# Antibody Fv variants against the quinol monooxygenase YgiN

The target is the quinol monooxygenase YgiN from Microbacteriaceae, and the binder is an antibody Fv. All structures and binding effects here are model predictions, so experiments might show something different.

Target sequence: MTLRHVVTWTFAEPDPAARMRQLLEFKALLDALPPVIPEILALEVGINELYPDANWHITLVSEFADQAALERYQVHPAHKAVIEHNRGRTSGRAAVDFTVA

Starting design: VH: EVQLVQSGAEVKKPGASVKVSCKASGYTSDYDLIHWVRQAPGQGLEWIGGIEPGDEVTKYRQKFQGRVTMTADTSTSTVYMELSSLRSEDTAVYYCARTTAYYEPGKFTALIDVWGQGTLVTVSS VL: DVQVTQSPSSLSASVGDRVTITCRSSQSKSRLKTKTYLSWYLHKPGKAPQLLIYEVSNRLSGVPDRFSGSGSGTDFTLTISSLQPEDFATYYCMQGGAARLTFGQGTKVEIK

Predicted complex (target, then binder):
């Protein structure tokens, strides 16, 4: 049994080309966390490709052993550095956490 | 400059345990993972597992799950790898290695560039 | 369950030869597609492994420019453009991801 951690964001930047550069940068930073954060069992980042007027911009789908592992990940210095890099760029965040067999 | 210095060679009998130390000197950071890798005679490099010293979070290769324990003593900048229920196929040189992680604008880089000198563990009747 | 396969297992070469070693990684079907990174190591008997290339193509500071890495997806290559006497060693690719390391089985480069 593992814990799936799903987070989806909107970015505030109104220009689509500039926003895409920010999304690609955020994806690259998140993709670099698994080598240094042992709590991460799996991590995939997706930038939205469909329904741009309705859908949010970027999502993280990740997996952890349990809630304690997720909490250690959230306070990990590498995770904090990525979040600080994004400070002021996001305009919305939604999260769902659920158990997977 | 960071160096990893390992404890000396060990000779053990089958069924015993061995505990190898790896002491860091020089600069270290909270992001540094310490990995353990071994090489048996005539074999390639084999990852055993790793530890984040600050919170002692560990990850082990499934093959070693249940036989390996990694611990850390941050007051001495030392990590330990203990392998139990030793068999003759556990004869190998055991290395510790450090993952260096650093943040640059728009990029987060991780690499394993610092290795200990190796510790020979011999398991024989 | 990531597996990493190197080719060839060994090769014989002369000083000055161009040497190419390939590495193919499998992707786990049971997990999300976590991005992985590939590194290349040199290993000589009695010495610790030495990092040459990290993140596919980045040469570690102090590594001679005759070493280069390339590739993407599941297929990666280490090239030594002009083999030197000190380059006779065993070479390993290593895939890192999710704080797990997987080494290829090694490629022994021997003097002809």
């Amino acid at each position: 049994m593992t814990l799936r951690h799903v987070v989806t964001w909107t970015f505030a930047e109104p220009d689509p080309a500039a926003r895409m550069r920010q999304l690609l940068e955020f994806k690259a930073l998140l993709d670099a966390l698994p080598p240094v954060i042992p709590e991460i069992l799996a991590l995939e980042v997706g930038i939205n490709e469909l329904y741009p007027d309705a859908n949010w911009h970027i999502t993280l789908v990740s997996e952890f052993a349990d809630q304690a592992a997720l909490e250690r990940y959230q306070v990990h210095p590498a995770h904090k550095a990525v979040i600080e890099h994004n400070r002021g760029r996001t305009s919305g965040r939604a999260a769902v956490d659920f158990t997977v067999a | 400059e960071v160096q990893l210095v390992q404890s000396g060679a060990e000779v053990k009998k089958p069924g015993a345990s061995v505990k190898v130390s790896c002491k860091a000197s020089g600069y270290t950071s909270d992001y540094d993972l310490i990995h353990w890798v071994r090489q048996a005679p005539g074999q390639g490099l084999e990852w055993i597992g790793g530890i984040e010293p600050g919170d002692e979070v560990t990850k082990y290769r499934q093959k070693f799950q249940g036989r390996v324990t990694m611990t850390a003593d941050t007051s001495t900048s030392t990590v330990y790898m203990e392998l139990s229920s030793l068999r003759s196929e556990d004869t190998a040189v055991y290395y510790c290695a450090r993952t260096t992680a650093y943040y640059e604008p728009g990029k987060f880089t991780a690499l394993i560039d610092v290795w200990g000198q190796g510790t020979l563990v011999t398991v024989s009747s | 369950d990531v597996q990493v396969t190197q080719s060839p297992s060994s090769l014989s070469a002369s000083v000055g030869d161009r040497v190419t070693i390939t590495c193919r990684s499998s992707q786990s079907k049971s997990r999300l597609k976590t991005k992985t990174y590939l590194s290349w190591y040199l290993h000589k008997p009695g010495k610790a492994p030495q990092l040459l290339i990290y993140e596919v193509s980045n040469r570690l500071s102090g590594v001679p420019d005759r070493f280069s890495g390339s590739g993407s997806g599941t297929d990666f290559t280490l090239t030594i453009s002009s083999l030197q006497p000190e380059d006779f060693a065993t070479y390993y690719c290593m895939q890192g991801g999710a704080a797990r390391l997987t080494f290829g089985q090694g490629t022994k480069v021997e003097i002809k």

Numbering runs sequentially along each chain and follows no antibody scheme. Binder residues are marked VH or VL.

The starting design sits over the target loop from Pro34 to Glu39. VH Leu33, Ala101 and Phe108 gather around target Val36, while CDR-H2 covers target Pro38 and brings VH Glu52 and Asp55 near target Glu39. VH Tyr31 and Tyr103 reach the target's His76 to His85 stretch. CDR-L1 lies against target Asp31 and the strand around Glu44, and CDR-L3 hydrogen-bonds to the backbone of target Pro34.

## 1. VH Phe108 to Ile

VH Phe108, in CDR-H3, rests against target Ala32, Val36 and Ala78. With Ile in its place, the mutant is predicted to bind much more tightly and becomes the best design so far.

The Ile contacts target Leu29 and Ala32, while VH Tyr103 shifts its packing from target Leu29 and His85 to Ala78. A compact, branched side chain probably fits between these helices better than a ring does.

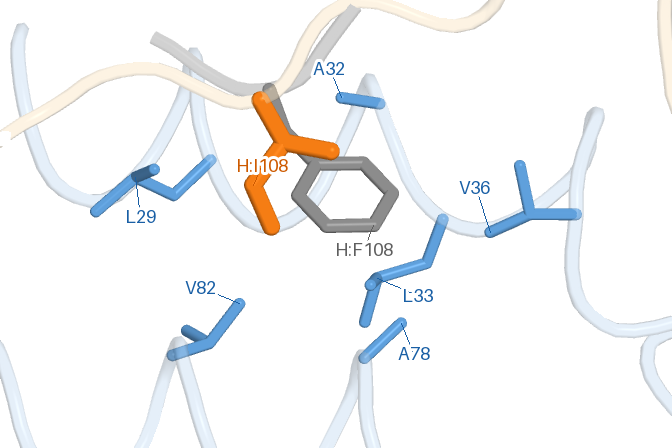
VH Phe108 to Ile, with the old side chain gray, the new one orange, and target residues including Leu29, Ala32, Val36 and Ala78 blue. Throughout, dashed lines are the polar contacts of just the one model drawn; some don't hold up in repeat predictions, and the text doesn't count them.

## 2. VH Tyr31 to Asp and VH Ile108 to Leu

VH Tyr31 in CDR-H1 lies against target His76 and Pro77, and VH Ile108 against target Leu29 and Ala32. Changing them to Asp and Leu gives a mutant predicted to bind more weakly, so neither edit is kept.

The Asp retains only target Pro77 and the Leu only target Ala32, and VH Lys59 loses a hydrogen bond to the backbone of target Ile40. Thinner packing is a plausible cause, but the two edits cannot be judged separately.

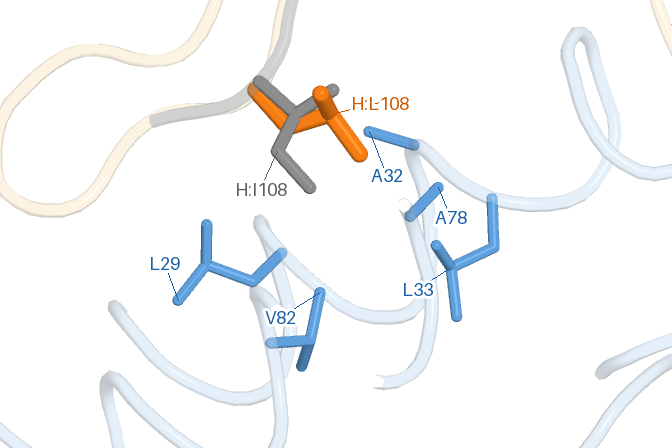
VH Ile108 to Leu, with target Leu29, Ala32, Leu33, Ala78 and Val82.

## 3. VH Ala110 to Gly

This edit removes a CDR-H3 methyl group that only grazes target Pro35 and Val36. Predicted binding is much weaker than for the best design so far, and Ala stays.

Gly grazes the same residues, so direct contact does not explain the drop. Elsewhere, VH Ile108 gives up target Leu29 to VH Tyr103, which leaves target Ala81, and hydrogen bonds to the target backbone rearrange. Glycine's flexibility may unsettle the loop.

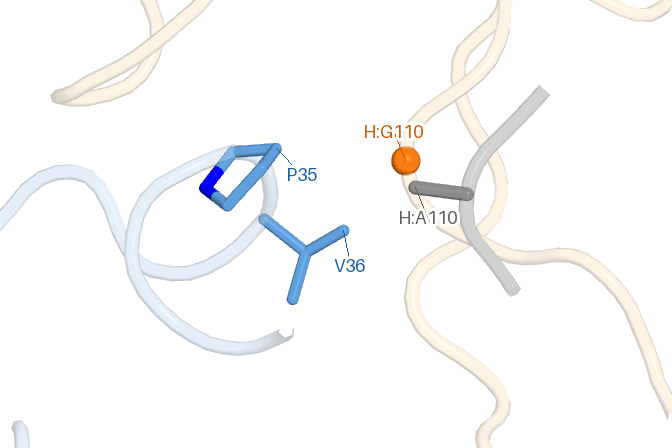
VH Ala110 to Gly, beside target Pro35 and Val36.

## 4. VH Asp55 to Ser and VH Ala101 to Val

VH Asp55 in CDR-H2 touches target Arg72 but also lies near the like-charged Glu39. VH Ala101 in CDR-H3 now only brushes target Val36. With Ser and Val at these positions, the mutant is predicted to bind more tightly, and both edits carry forward.

The Ser has little contact with either charged residue, while the Val settles against target Val36. Less repulsion, fuller hydrophobic contact or both could account for the gain.

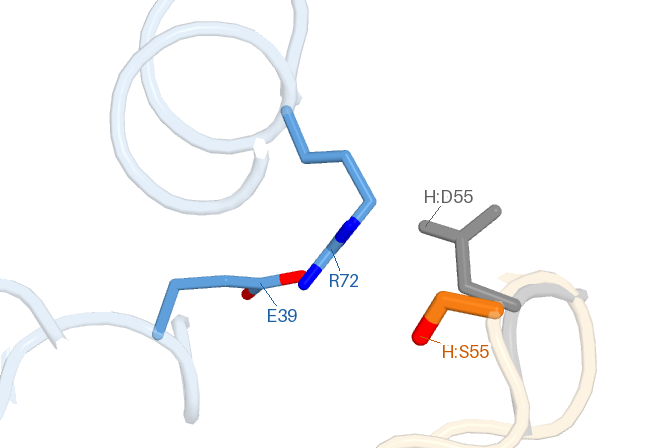
VH Asp55 to Ser, near target Glu39 and Arg72.

## 5. VH Ala110 to Trp

Trp replaces the small VH Ala110 at the fringe of target Pro35 and Val36. The mutant is predicted to bind about as tightly as the best design so far, which keeps Ala.

The ring lies against both residues, VH Tyr103 reaches target Pro77, and VL Tyr37 hydrogen-bonds to the backbone of target Ala32. Since Ala and Trp both serve where Gly does not, this position may matter more for loop shape than for contact area.

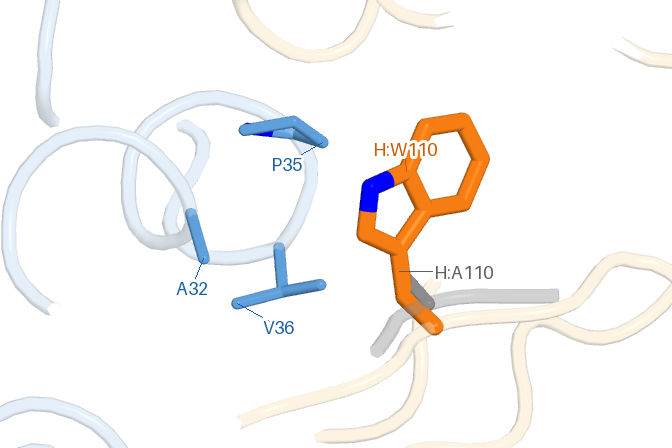
VH Ala110 to Trp, with target Ala32, Pro35 and Val36.

## 6. VH Gly106 to Glu

VH Gly106 in CDR-H3 hydrogen-bonds through its backbone to target His85. Glu here leads to weaker predicted binding and is set aside.

The hydrogen bond disappears, and the new side chain lies against target Glu25. Repulsion between the carboxylates is a likely cost.

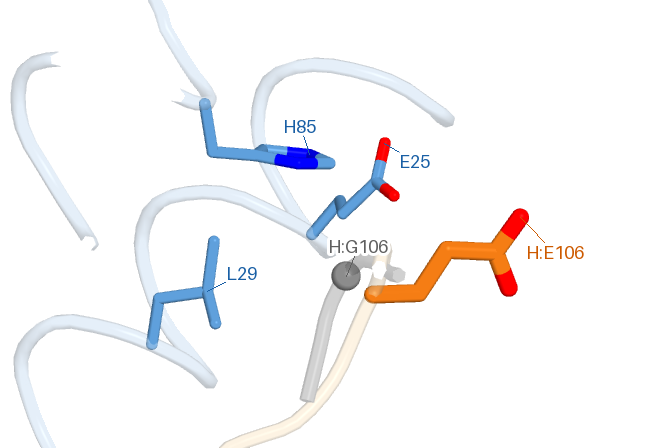
VH Gly106 to Glu, with target Glu25, Leu29 and His85.

## 7. VH Glu52 to Arg

In CDR-H2, VH Glu52 contacts target Pro38, hydrogen-bonds to target His76 and sits near target Glu39. Once Arg reverses its charge, the mutant is predicted to bind more weakly, so Glu remains.

Arg keeps the proline contact and forms a salt bridge with target Glu39, but it loses the histidine bond and approaches target Arg72. On this patch of mixed charge, those costs seem to outweigh the new pairing.

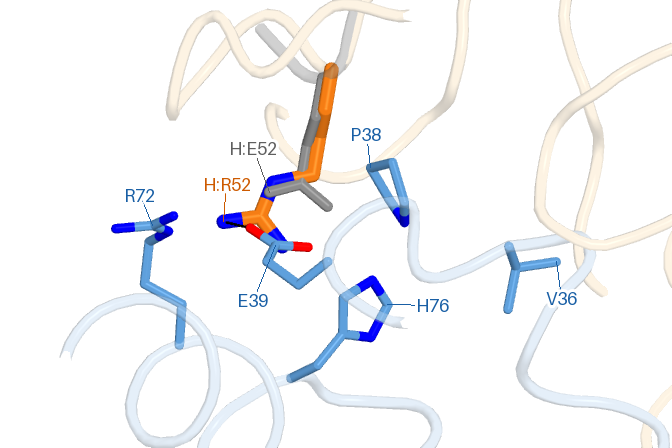
VH Glu52 to Arg, among target Pro38, Glu39, Arg72 and His76.

## 8. VL Gly96 to Asn

VL Gly96 in CDR-L3 makes no lasting contact with the target. The Asn mutant is predicted to bind more tightly and takes over as the best design so far.

Asn reaches target Pro35. VL Ala99 moves onto the same proline, giving up target Pro38 and its backbone bond with target Pro34, while VL Tyr37 gains a hydrogen bond to the backbone of target Ala32. The benefit probably comes from enclosing target Pro35 more snugly.

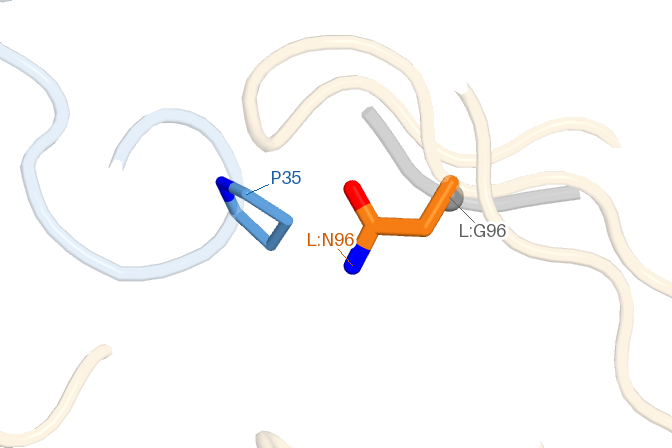
VL Gly96 to Asn, beside target Pro35.

## 9. VH Tyr103 to Leu

VH Tyr103 in CDR-H3 lies over target Ala78 and Ala81 and hydrogen-bonds to the backbone of the former. Substituting Leu leaves predicted binding essentially unchanged, and Tyr is retained.

Leu covers both alanines without the hydrogen bond, and VL Lys33 gains packing against target Glu44. Nonpolar coverage of this helix appears to be sufficient.

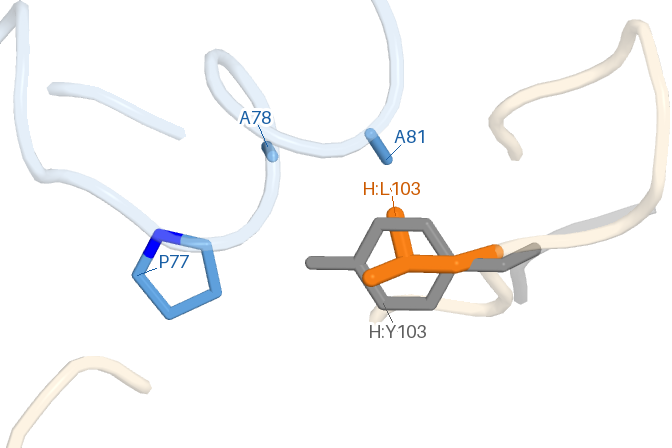
VH Tyr103 to Leu, with target Pro77, Ala78 and Ala81.

## 10. VL Lys35 to Ile

VL Lys35 in CDR-L1 leans on target Asp31. With Ile, predicted binding matches that of the best design so far, and the edit is not taken up.

Ile touches the same aspartate, which suggests that Lys contributes here through its carbon chain more than its charge.

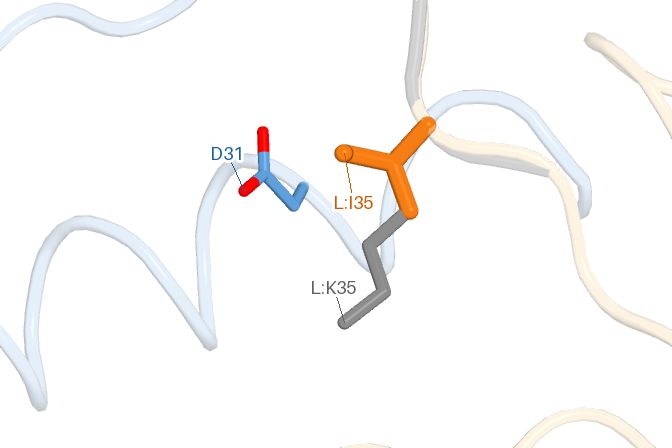
VL Lys35 to Ile, beside target Asp31.

## 11. VH Val57 to Ile

This edit adds a carbon to VH Val57, a CDR-H2 residue touching target Pro38 and Glu39. No clear change in binding is predicted, so Val stays.

Ile keeps those contacts and extends to target Arg72. Extra hydrocarbon against a flexible, charged side chain may be worth little.

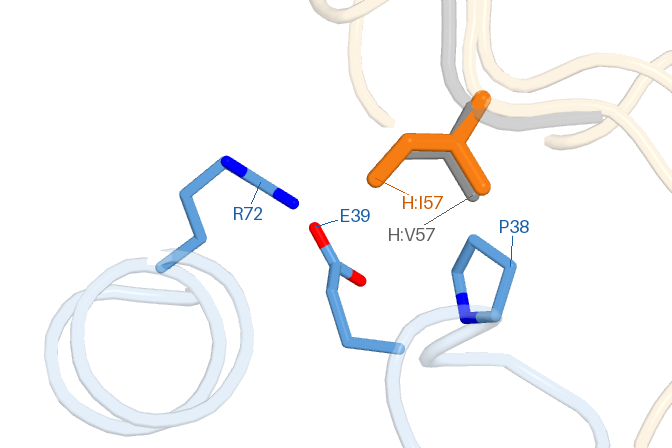
VH Val57 to Ile, with target Pro38, Glu39 and Arg72.

## 12. VH Leu33 to Arg

VH Leu33 in CDR-H1 sits against target Val36 and Pro38. The Arg mutant is predicted to bind far more weakly than the best design so far and is dropped.

Arg holds on to target Pro38 but loses Val36. Placing a charge on this nonpolar patch probably costs both packing and hydration.

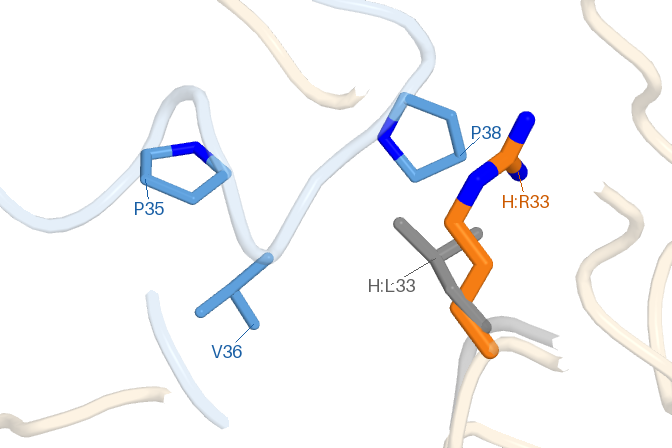
VH Leu33 to Arg, with target Pro35, Val36 and Pro38.

## 13. VH Gly106 to Ser

Ser takes the place of VH Gly106, whose backbone bonds to target His85. Predicted binding holds level, and Gly is kept.

Ser touches target Glu25 and His85 without that bond. Both Ser and Glu lose it, yet only Glu weakens predicted binding, pointing to charge or bulk as the problem with Glu.

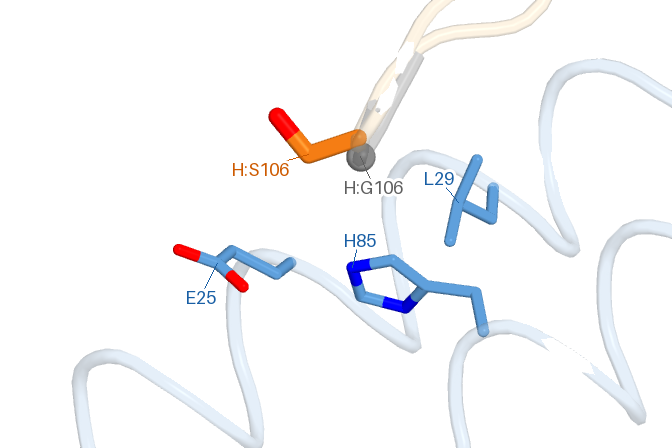
VH Gly106 to Ser, with target Glu25, Leu29 and His85.

## 14. VH Thr99 to Leu and VL Tyr37 to Ile

VH Thr99 in CDR-H3 skims target Val36. VL Tyr37 in CDR-L1 contacts target Pro35 and hydrogen-bonds to the backbone of target Asp31 and Ala32. The mutant carrying Leu and Ile is predicted to bind about equally well, and neither edit carries forward.

The Leu stays at the margin, and the Ile keeps only the proline contact. VL Asn96 and Ala99 gain hydrogen bonds to the backbone of target Pro35 and Pro34, respectively, perhaps offsetting those lost.

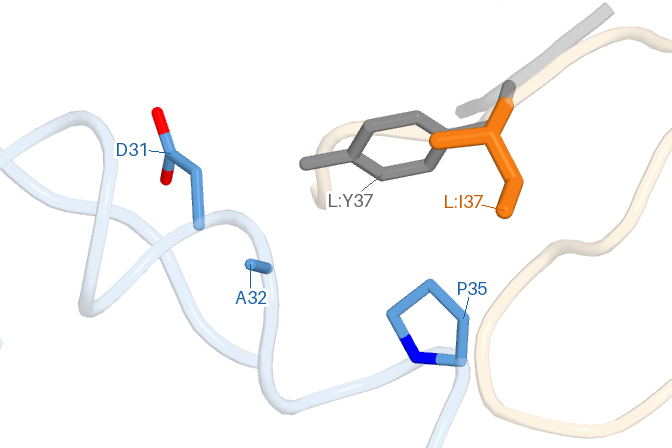
VL Tyr37 to Ile, with target Asp31, Ala32 and Pro35.

## 15. VH Lys107 to Ser

VH Lys107 in CDR-H3 makes only glancing contact with target Leu29. Shortening it to Ser has no appreciable effect on predicted binding, so Lys remains.

Ser is just as peripheral, suggesting that this side chain adds little to the interface.

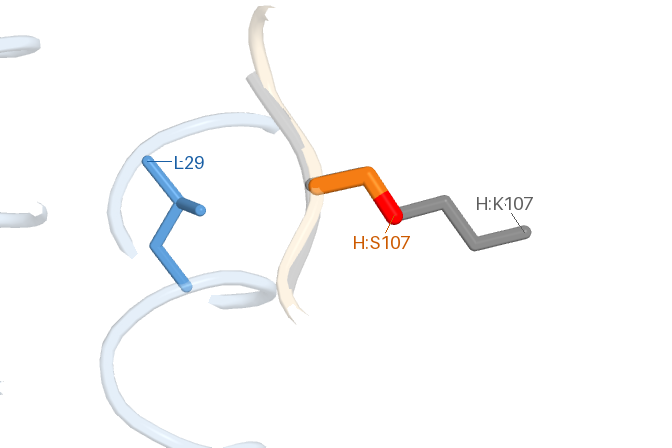
VH Lys107 to Ser, near target Leu29.

## The best design overall

Mutant 8 ranks best. It differs from the start by VH Asp55 to Ser, VH Ala101 to Val, VH Phe108 to Ile and VL Gly96 to Asn. It is predicted to bind much more tightly than the starting design, and its interface is modelled with confidence.

Final design: VH: EVQLVQSGAEVKKPGASVKVSCKASGYTSDYDLIHWVRQAPGQGLEWIGGIEPGSEVTKYRQKFQGRVTMTADTSTSTVYMELSSLRSEDTAVYYCARTTVYYEPGKITALIDVWGQGTLVTVSS VL: DVQVTQSPSSLSASVGDRVTITCRSSQSKSRLKTKTYLSWYLHKPGKAPQLLIYEVSNRLSGVPDRFSGSGSGTDFTLTISSLQPEDFATYYCMQNGAARLTFGQGTKVEIK

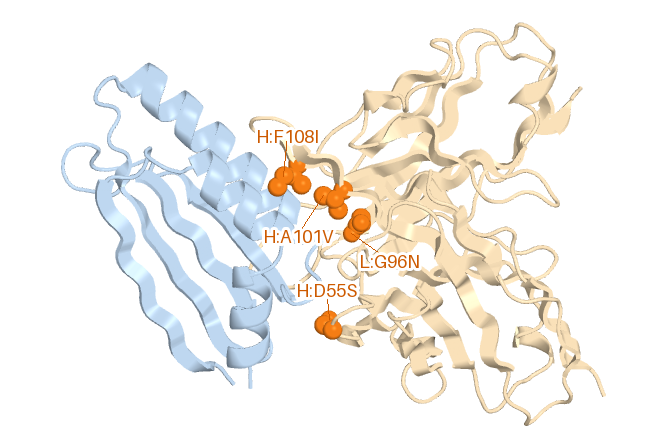
The whole final complex, with the target pale blue, the binder pale orange and the side chains that differ from the start as orange spheres.

## What this target wants from a binder

The predictions favor close, uncharged packing around target Pro35, Val36 and Pro38 and against the neighboring helix. That means Ile rather than Phe at VH 108, facing target Leu29 and Ala32, a hydrophobic Leu at VH 33, and Asn rather than Gly at VL 96. Neutral Ser at VH 55 and nonpolar Val at VH 101 are favored as a pair. VH 52 does better with Glu, which bonds to target His76, than with Arg, and VH 103 accepts either Tyr or Leu over target Ala78 and Ala81.

The predictions argue most strongly against Arg at VH 33 and Gly at VH 110. They also disfavor Glu at VH 106, beside target Glu25, and Asp at VH 31 combined with Leu at VH 108. Larger side chains at VH 57 and VH 110 add contact without improving predicted binding, so fit and the surrounding charges appear to count for more than size.